Student: The target is an ArsR family transcriptional regulator: MCNDVSCKPPEDVPPNWLRLRNFVRALRFPTRWLIIRYIGNGSRSTREIYEYLIKKGEQLTKSGLYYHLSELKNAGIIEVAGYIEEGGGAPEKVWRLKTKKIVINLLETEEAGD
The starting antibody Fv, numbered sequentially along each chain, is: VH: QVQLQESGPGLVKPSETLSLTCTVSGFLDSAFWWHWVRQAPGKGLEWLGVIMGSGGTKYNTPFTSRLTISVDTSKNQFSLKLSSVTAADTAVYYCARAVAFPPEHWGQGTLVTVSS VL: EIVLTQSPDFQSVTPKEKVTITCRASQSIDNLLHWYQQKPDQSPKLLIKHASTLESGIPSRFSGSGSGTDFTLTINSLEAEDAATYYCQQSLILPLTFGQGTKLEIK

Computed backbone of the complex, before any changes:
Amino acid sequence: MCNDVSCKPPEDVPPNWLRLRNFVRALRFPTRWLIIRYIGNGSRSTREIYEYLIKKGEQLTKSGLYYHLSELKNAGIIEVAGYIEEGGGAPEKVWRLKTKKIVINLLETEEAGD
Amino acid sequence: QVQLQESGPGLVKPSETLSLTCTVSGFLDSAFWWHWVRQAPGKGLEWLGVIMGSGGTKYNTPFTSRLTISVDTSKNQFSLKLSSVTAADTAVYYCARAVAFPPEHWGQGTLVTVSS
Amino acid sequence: EIVLTQSPDFQSVTPKEKVTITCRASQSIDNLLHWYQQKPDQSPKLLIKHASTLESGIPSRFSGSGSGTDFTLTINSLEAEDAATYYCQQSLILPLTFGQGTKLEIK
Repeated sequence: MCNDVSCKPPEDVPPNWLRLRNFVRALRFPTRWLIIRYIGNGSRSTREIYEYLIKKGEQLTKSGLYYHLSELKNAGIIEVAGYIEEGGGAPEKVWRLKTKKIVINLLETEEAGD
Repeated sequence: QVQLQESGPGLVKPSETLSLTCTVSGFLDSAFWWHWVRQAPGKGLEWLGVIMGSGGTKYNTPFTSRLTISVDTSKNQFSLKLSSVTAADTAVYYCARAVAFPPEHWGQGTLVTVSS
Repeated sequence: EIVLTQSPDFQSVTPKEKVTITCRASQSIDNLLHWYQQKPDQSPKLLIKHASTLESGIPSRFSGSGSGTDFTLTINSLEAEDAATYYCQQSLILPLTFGQGTKLEIK
């Protein structure tokens, strides 16, 4: 929990710093950029993303991929577009970009008003 | 910006195969989904199936034995074939593009009548 | 298969009035519900994705709400050009399914 109020940032930290920190954390791994580019303006299932990354020479497990996808989702970069069934197995997530552009205003601070 | 146009015969005899083509302006991108949807006169919308740009297809349950959706990337076209048609297959047929799942850009539709 | 039931089937409304159309899903579909407008002799037009996201170029008088099983399309101040049939559609899982439609007419 945070010092004064649970999960609140220090009072002197501007909102754009927290937004920047969250995006930097989400985007600091090269693998996540490959995922973003592969999804592009369309959509990809989790299996398609995994197979693509393996073909590109990435060394990751399925759980490693789930962590990457979770981090991108939590940062608001990707979202689940729906599910498909493959041969009677558990439904598989299909991913799309939620945002394609990140803008951080260094000189203007937008309040997180409402 | 993408434009889709259905083409094919407007009249098909019972028991024959209904064949339609959707021509896509621009490129048939593998990251998009390509749908066929139909609407019988005075009725609601019925999803027929989809081809993903990778070539995988999914068909609505009543059509799995009669429906084939295919793509020709060199012509920027995807096609529908529905075999053994009856009067119940009379409808306006739409092709559509989706980023994922919901059809977002629709063709104008083409009426296909199944009649003797 | 996920069944979507719209209400009402038909509504005759006066211009400038607020119109509410509902869509109920046979099971939870999270926010994976979309709304289409179809005018006579035209193809469907996507209005709203993911329950509440207004598509580019759609007037702000249209809005959507809901999640889970109950969804609402609202037209806050009806214009004559809004006379059309409206469909909801789910994308939780294939096969994609549509509601039966709601026809709006202008009095």

Tutor: Every structure and effect on binding here is a computed prediction, presumably a reasonable guess, but not a measurement.

Student: What happens in the first trial, with VL S91N?

Tutor: It outperforms the start in silico and becomes the working design. In CDR-L3, VL Ser91 only grazes target Ala81, Gly82 and Tyr83, whereas asparagine hydrogen-bonds to the Ala81 backbone, probably thanks to its longer reach. VH Met52 and Lys58 also settle against target Ile84, though two hydrogen bonds to target Ser43 disappear.

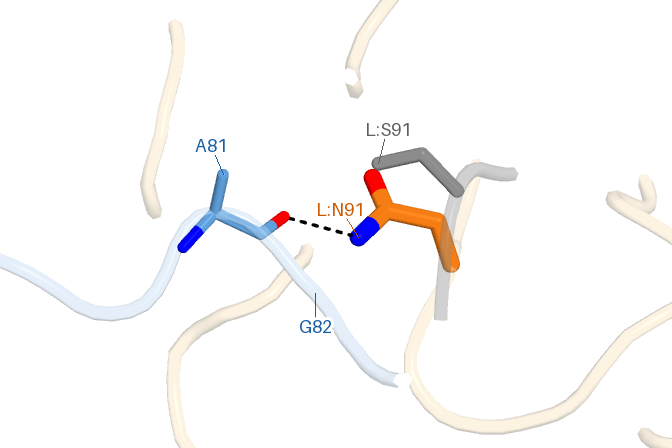
VL S91N, with the old side chain gray, the new one orange, and target Ala81 and Gly82 blue. In every panel, a dashed line is a polar contact in that particular model; a bond that most other predictions lack is treated as absent in the text.

Student: What about VH A31S, in CDR-H1?

Tutor: This underperforms the working design in silico. Alanine brushes target Gly42 and Ser43, while serine forms a backbone-to-backbone hydrogen bond with Ser43. Losses elsewhere may outweigh that: VH Lys58 leaves target Ile84, and VH Phe101 loses its backbone bond to target Arg96.

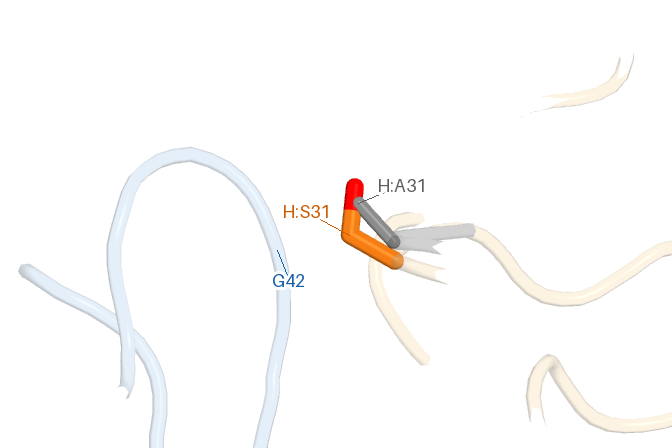
VH A31S beside target Gly42.

Student: And VH A100P, in CDR-H3?

Tutor: It underperforms badly in silico. VH Ala100 lightly touches target Ser43, Ala81 and Val94; with proline, no reliable complex is predicted. Proline restricts the backbone and may distort the loop.

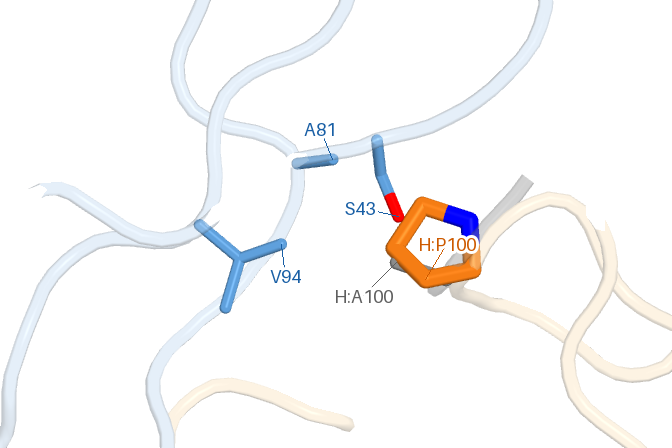
VH A100P with target Ser43, Ala81 and Val94.

Student: How do VH K58V and VL L32M fare together?

Tutor: In silico, the pair greatly underperforms, with no dependable placement on the target. In the working design, VH Lys58 lies against target Ile84 and hydrogen-bonds to the Glu85 backbone, while VL Leu32 rests on target Tyr83. Valine's side chain cannot make that bond, but either mutation could be responsible.

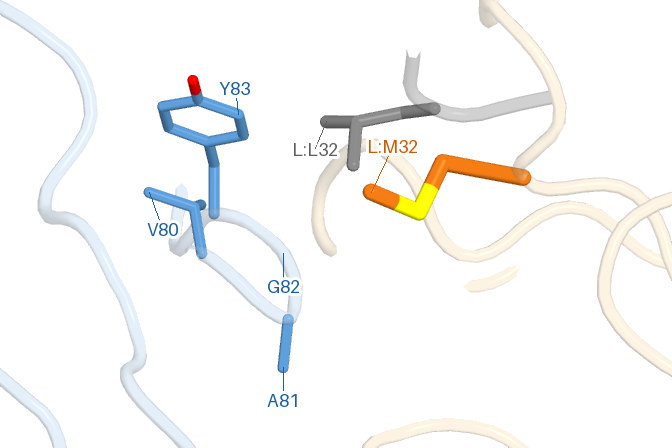
VL L32M near target Val80, Ala81, Gly82 and Tyr83.

Student: What does VH W33L do?

Tutor: It underperforms by a wide margin in silico, leaving the binding mode uncertain. VH Trp33, in CDR-H1, hydrogen-bonds to target Ser43 and covers Ile84 and Val94. Leucine is hydrophobic too, but lacks the broad ring and its NH donor, which may explain the drop.

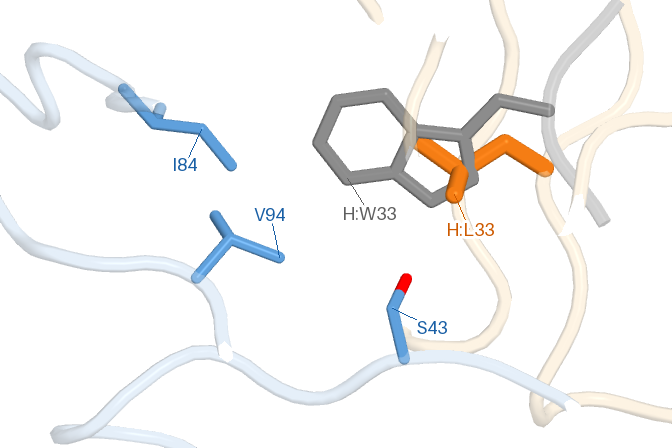
VH W33L with target Ser43, Ile84 and Val94.

Student: Suppose the mutation is VH A100V?

Tutor: That strongly underperforms in silico and yields no trustworthy pose. Since proline also fares poorly, alanine's light contacts with target Ser43, Ala81 and Val94 may mark a spot with little spare room.

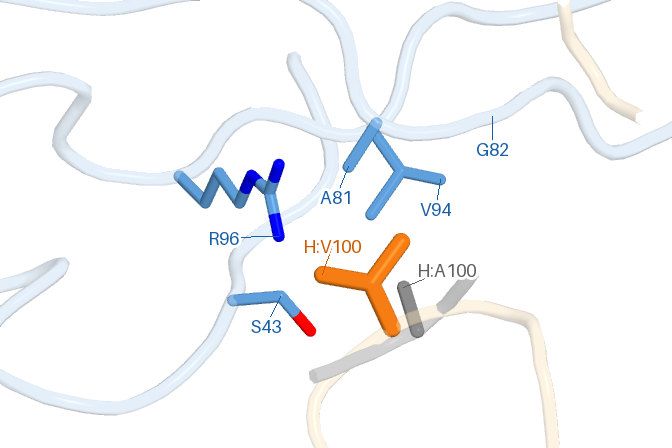
VH A100V among target Ser43, Ala81, Gly82, Val94 and Arg96.

Student: How about VL N91Y?

Tutor: Tyrosine underperforms asparagine in silico. It skims target Ala81 and Gly82 without the hydrogen bond to the backbone. The pose shifts, adding bonds from VH Ser30 to target Arg44 and from VH Ala31 to target Ser43. Meanwhile VH Met52, Val99 and Phe101 lose packing against target Ile84, Arg96 and Ala81, respectively. Perhaps the bulky ring is hard to accommodate.

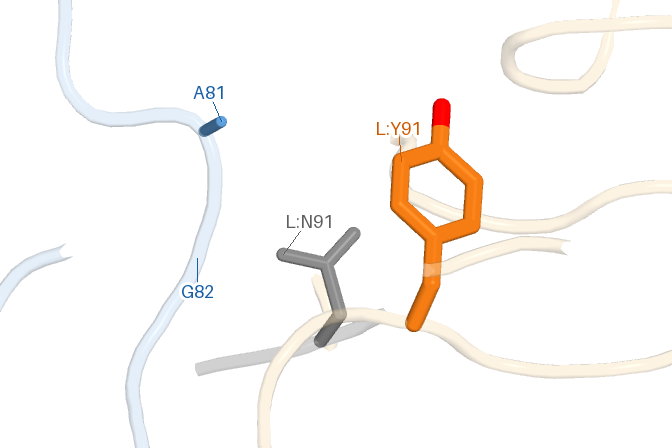
VL N91Y beside target Ala81 and Gly82.

Student: What comes of combining VH W33T and M52F?

Tutor: The variant underperforms severely in silico and cannot be placed with confidence. Threonine is probably too small to replace tryptophan over target Ile84 and Val94, and VH Met52, another partner of Ile84, changes too. This trial cannot separate their effects.

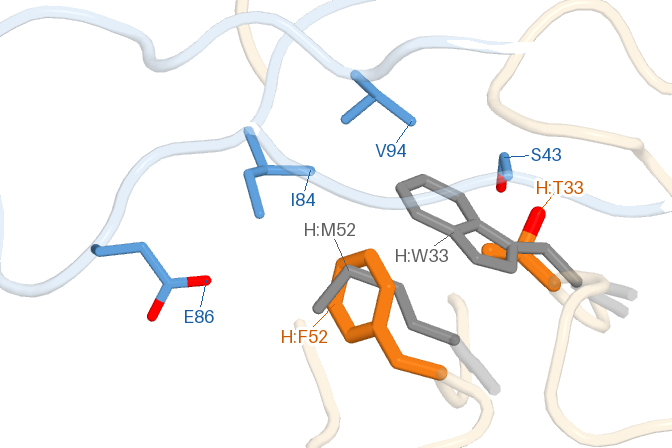
VH W33T and M52F with target Ser43, Ile84, Glu86 and Val94.

Student: And VH F101V with E104Q?

Tutor: These CDR-H3 mutations heavily underperform in silico, with no reliable pose. VH Phe101 lies on target Ala81 and Gly82, small strand residues that plausibly suit a flat ring. VH Glu104 forms a salt bridge with target Arg96. Ring and charge vanish together, so either loss may matter.

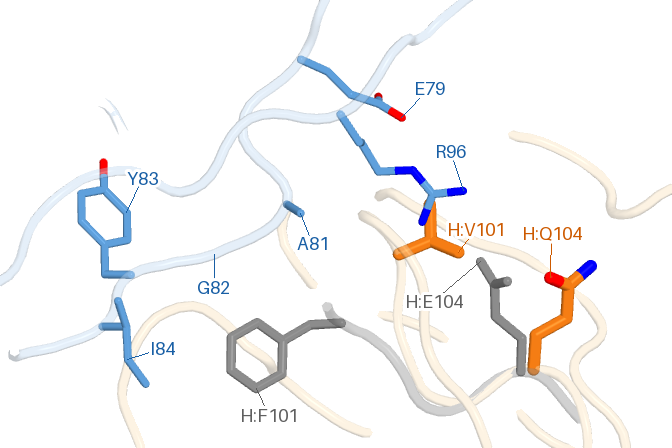
VH F101V and E104Q laid onto the earlier design's pose, with target Ala81, Gly82, Tyr83 and Arg96.

Student: What about VL N91G plus L92K?

Tutor: It roughly ties in silico, so the working design stays. Glycine gives up the bond to target Ala81. Lysine keeps leucine's packing on target Tyr83, presumably through its long hydrocarbon stem, and adds a backbone-to-backbone bond there. Gains and losses may cancel.

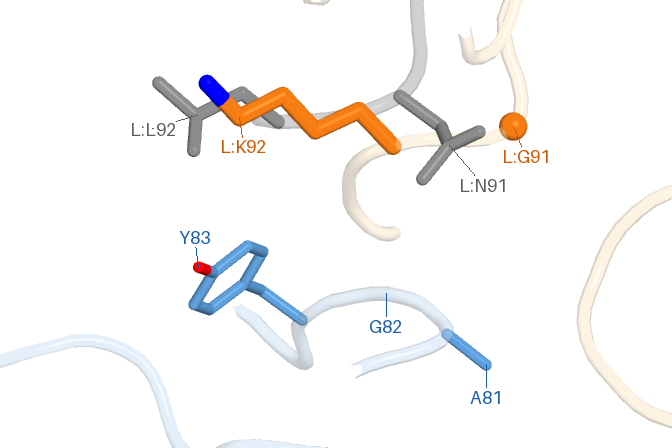
VL N91G and L92K with target Ala81, Gly82 and Tyr83.

Student: How does VH M52F do alone?

Tutor: It underperforms sharply in silico, and no convincing complex emerges. In CDR-H2, flexible methionine may fit around target Ile84 in a way that a rigid ring cannot.

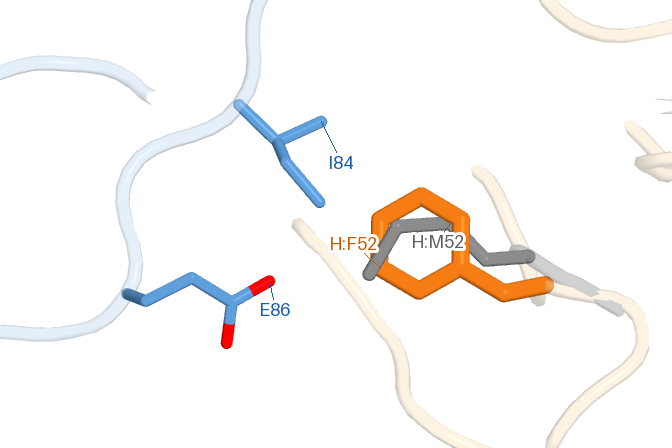
VH M52F near target Ile84 and Glu86.

Student: What happens with the framework mutation VL K49W?

Tutor: In silico it underperforms by a long way. VL Lys49 sits near target Arg96, both positively charged, and tryptophan replaces that pairing with packing. However, Arg96 loses its salt bridge to VH Glu104 and its bond to the VH Phe101 backbone, and VL His50 loses a bond to target Val80. Removing the apparent repulsion this way seems to cost more than it gains.

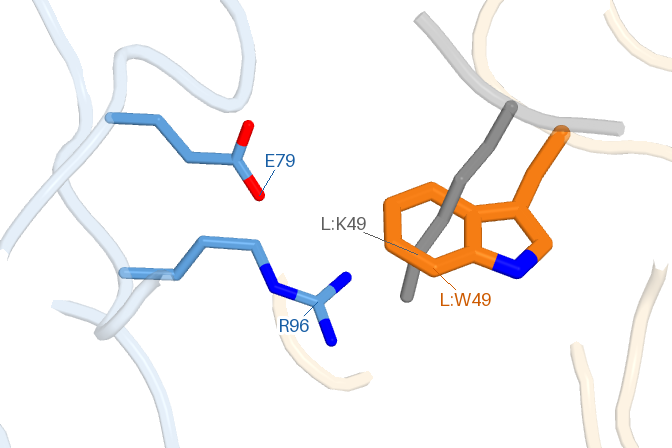
VL K49W with target Glu79 and Arg96.

Student: And VH W33G together with F101W?

Tutor: The combination greatly underperforms in silico, with its placement unresolved. Glycine removes the ring covering target Ile84 and Val94, while the new tryptophan may crowd target Ala81 and Gly82. Neither effect is isolated.

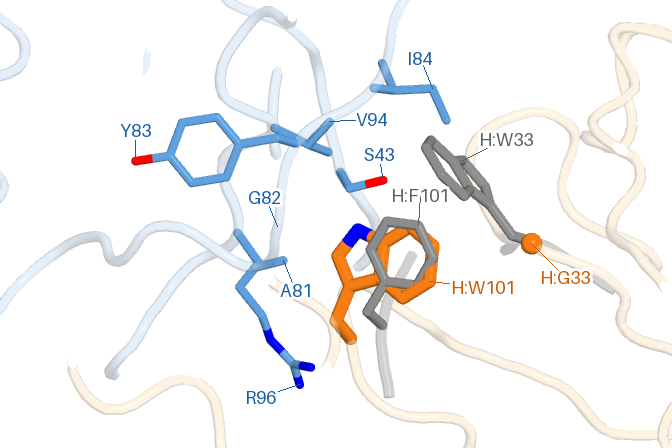
VH W33G and F101W laid onto the earlier design's pose, with target Ser43, Ala81, Gly82, Ile84 and Val94.

Student: What do VH W33D and P102L give?

Tutor: They underperform drastically in silico, without a credible pose. VH Pro102 only grazes target Arg96, whereas aspartate would put a charge beside hydrophobic target Ile84 and Val94. Losing tryptophan is the likelier cause, given VH W33L, but that is an inference.

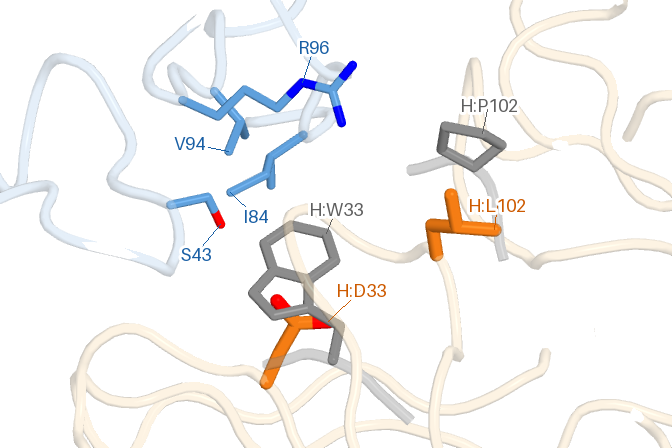
VH W33D and P102L with target Ser43, Ile84, Val94 and Arg96.

Student: What about VH K58H?

Tutor: Histidine greatly underperforms lysine in silico, leaving the pose in doubt. Shorter and mostly uncharged, it probably cannot both lie along target Ile84 and reach the Glu85 backbone as lysine does.

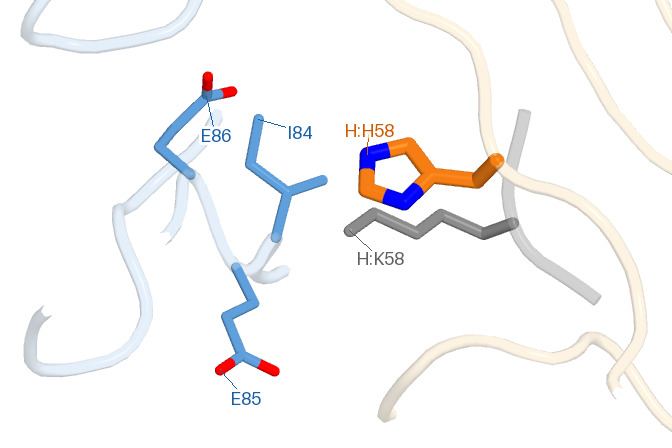
VH K58H with target Ile84, Glu85 and Glu86.

Student: How does VL N91G do alone?

Tutor: It outperforms in silico and becomes the working design. Glycine drops the bond to target Ala81, barely meeting it or Gly82. The pose shifts: VH Ser30 gains hydrogen bonds to target Arg44, and VH Ala31 to target Ser43, while some CDR-H3 contacts with target Ala81 and Arg96 go. Tyrosine brings those same gains yet underperforms, so they alone do not explain this. Glycine may simply permit the shift with less strain.

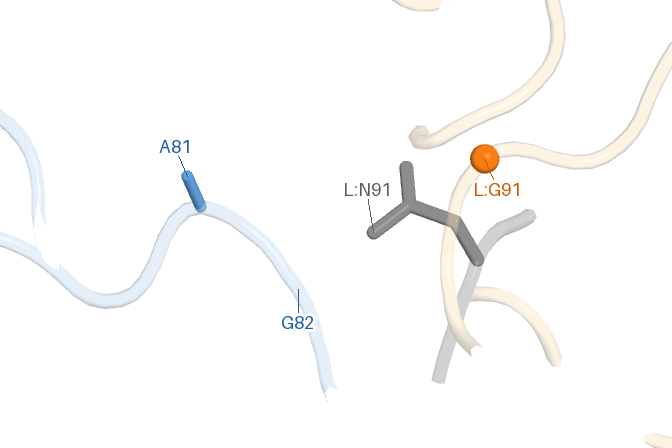
VL N91G beside target Ala81 and Gly82.

Student: And VH A31S combined with P102L?

Tutor: Together they outperform in silico, and both join the working design. Serine keeps alanine's backbone bond to target Ser43, and also nestles against target Gly42 and hydrogen-bonds to its backbone. Leucine brushes target Arg96, where proline has no lasting contact. VH Val99 regains its packing on Arg96, though VH Trp33 loses its bonds to Ser43. Since VH A31S alone underperforms in the earlier background, its value may depend on VL Gly91 or VH Leu102.

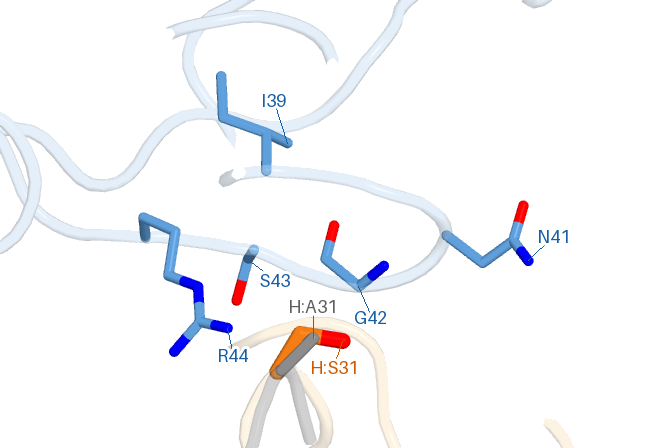
VH A31S with target Asn41, Gly42, Ser43 and Arg44.

Student: What comes of VH G56K with VL L92V?

Tutor: In silico this pair outperforms, so it enters the working design. In CDR-H2, glycine has no consistent partner, whereas lysine forms a salt bridge with target Glu86. Valine preserves leucine's packing and backbone bond with target Tyr83. VH Phe101 gains packing on target Ala81 and Val94, while VH Ser31 loses its bond to target Gly42 and VH Lys58 leaves target Ile84. The salt bridge plausibly helps, but neither mutation is tested alone.

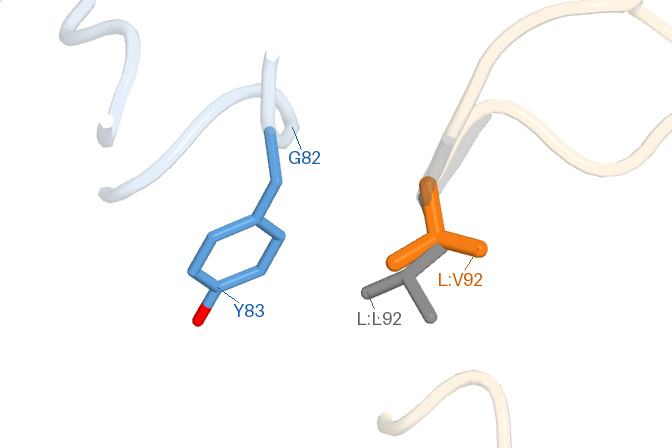
VL L92V beside target Gly82 and Tyr83.

Student: Which design is best overall?

Tutor: This last one, which far outperforms the start in silico and has a confidently predicted interface. It carries VH A31S, G56K and P102L, with VL S91G and L92V: VH: QVQLQESGPGLVKPSETLSLTCTVSGFLDSSFWWHWVRQAPGKGLEWLGVIMGSGKTKYNTPFTSRLTISVDTSKNQFSLKLSSVTAADTAVYYCARAVAFLPEHWGQGTLVTVSS VL: EIVLTQSPDFQSVTPKEKVTITCRASQSIDNLLHWYQQKPDQSPKLLIKHASTLESGIPSRFSGSGSGTDFTLTINSLEAEDAATYYCQQGVILPLTFGQGTKLEIK

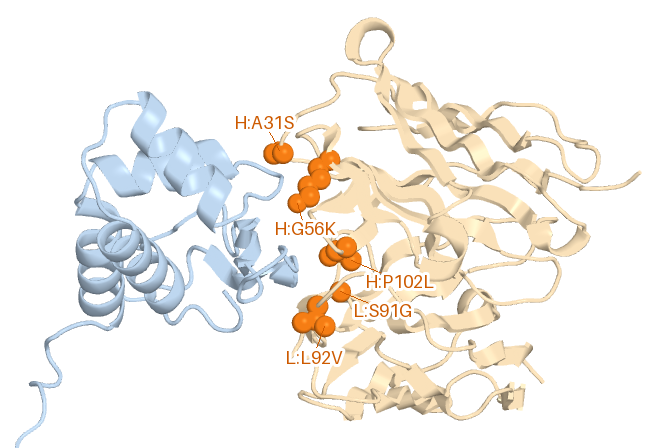
The final complex, with the target pale blue, the binder pale orange, and side chains that differ from the start as orange spheres.

Student: So what does this target want from a binder?

Tutor: The predictions favor aromatic rings over its strands: VH Trp33 on target Ile84 and Val94, and VH Phe101 across target Ala81 to Ile84 and Val94. Around that core they favor complementary charges, with VH Glu104 facing target Arg96 and VH Lys56 facing target Glu86. Along the target loop from Asn41 to Arg44, small polar VH Ser30 and Ser31 supply hydrogen bonds, while hydrophobic VH Phe32 and Val99 supply packing. Glycine does best of the residues tried at VL 91, beside a VL 92 residue that packs and backbone-bonds with target Tyr83.

They disfavor replacing VH Trp33 or Lys58, putting valine or proline at VH 100, and introducing bulky rings at VH 52, VL 49 or VL 91.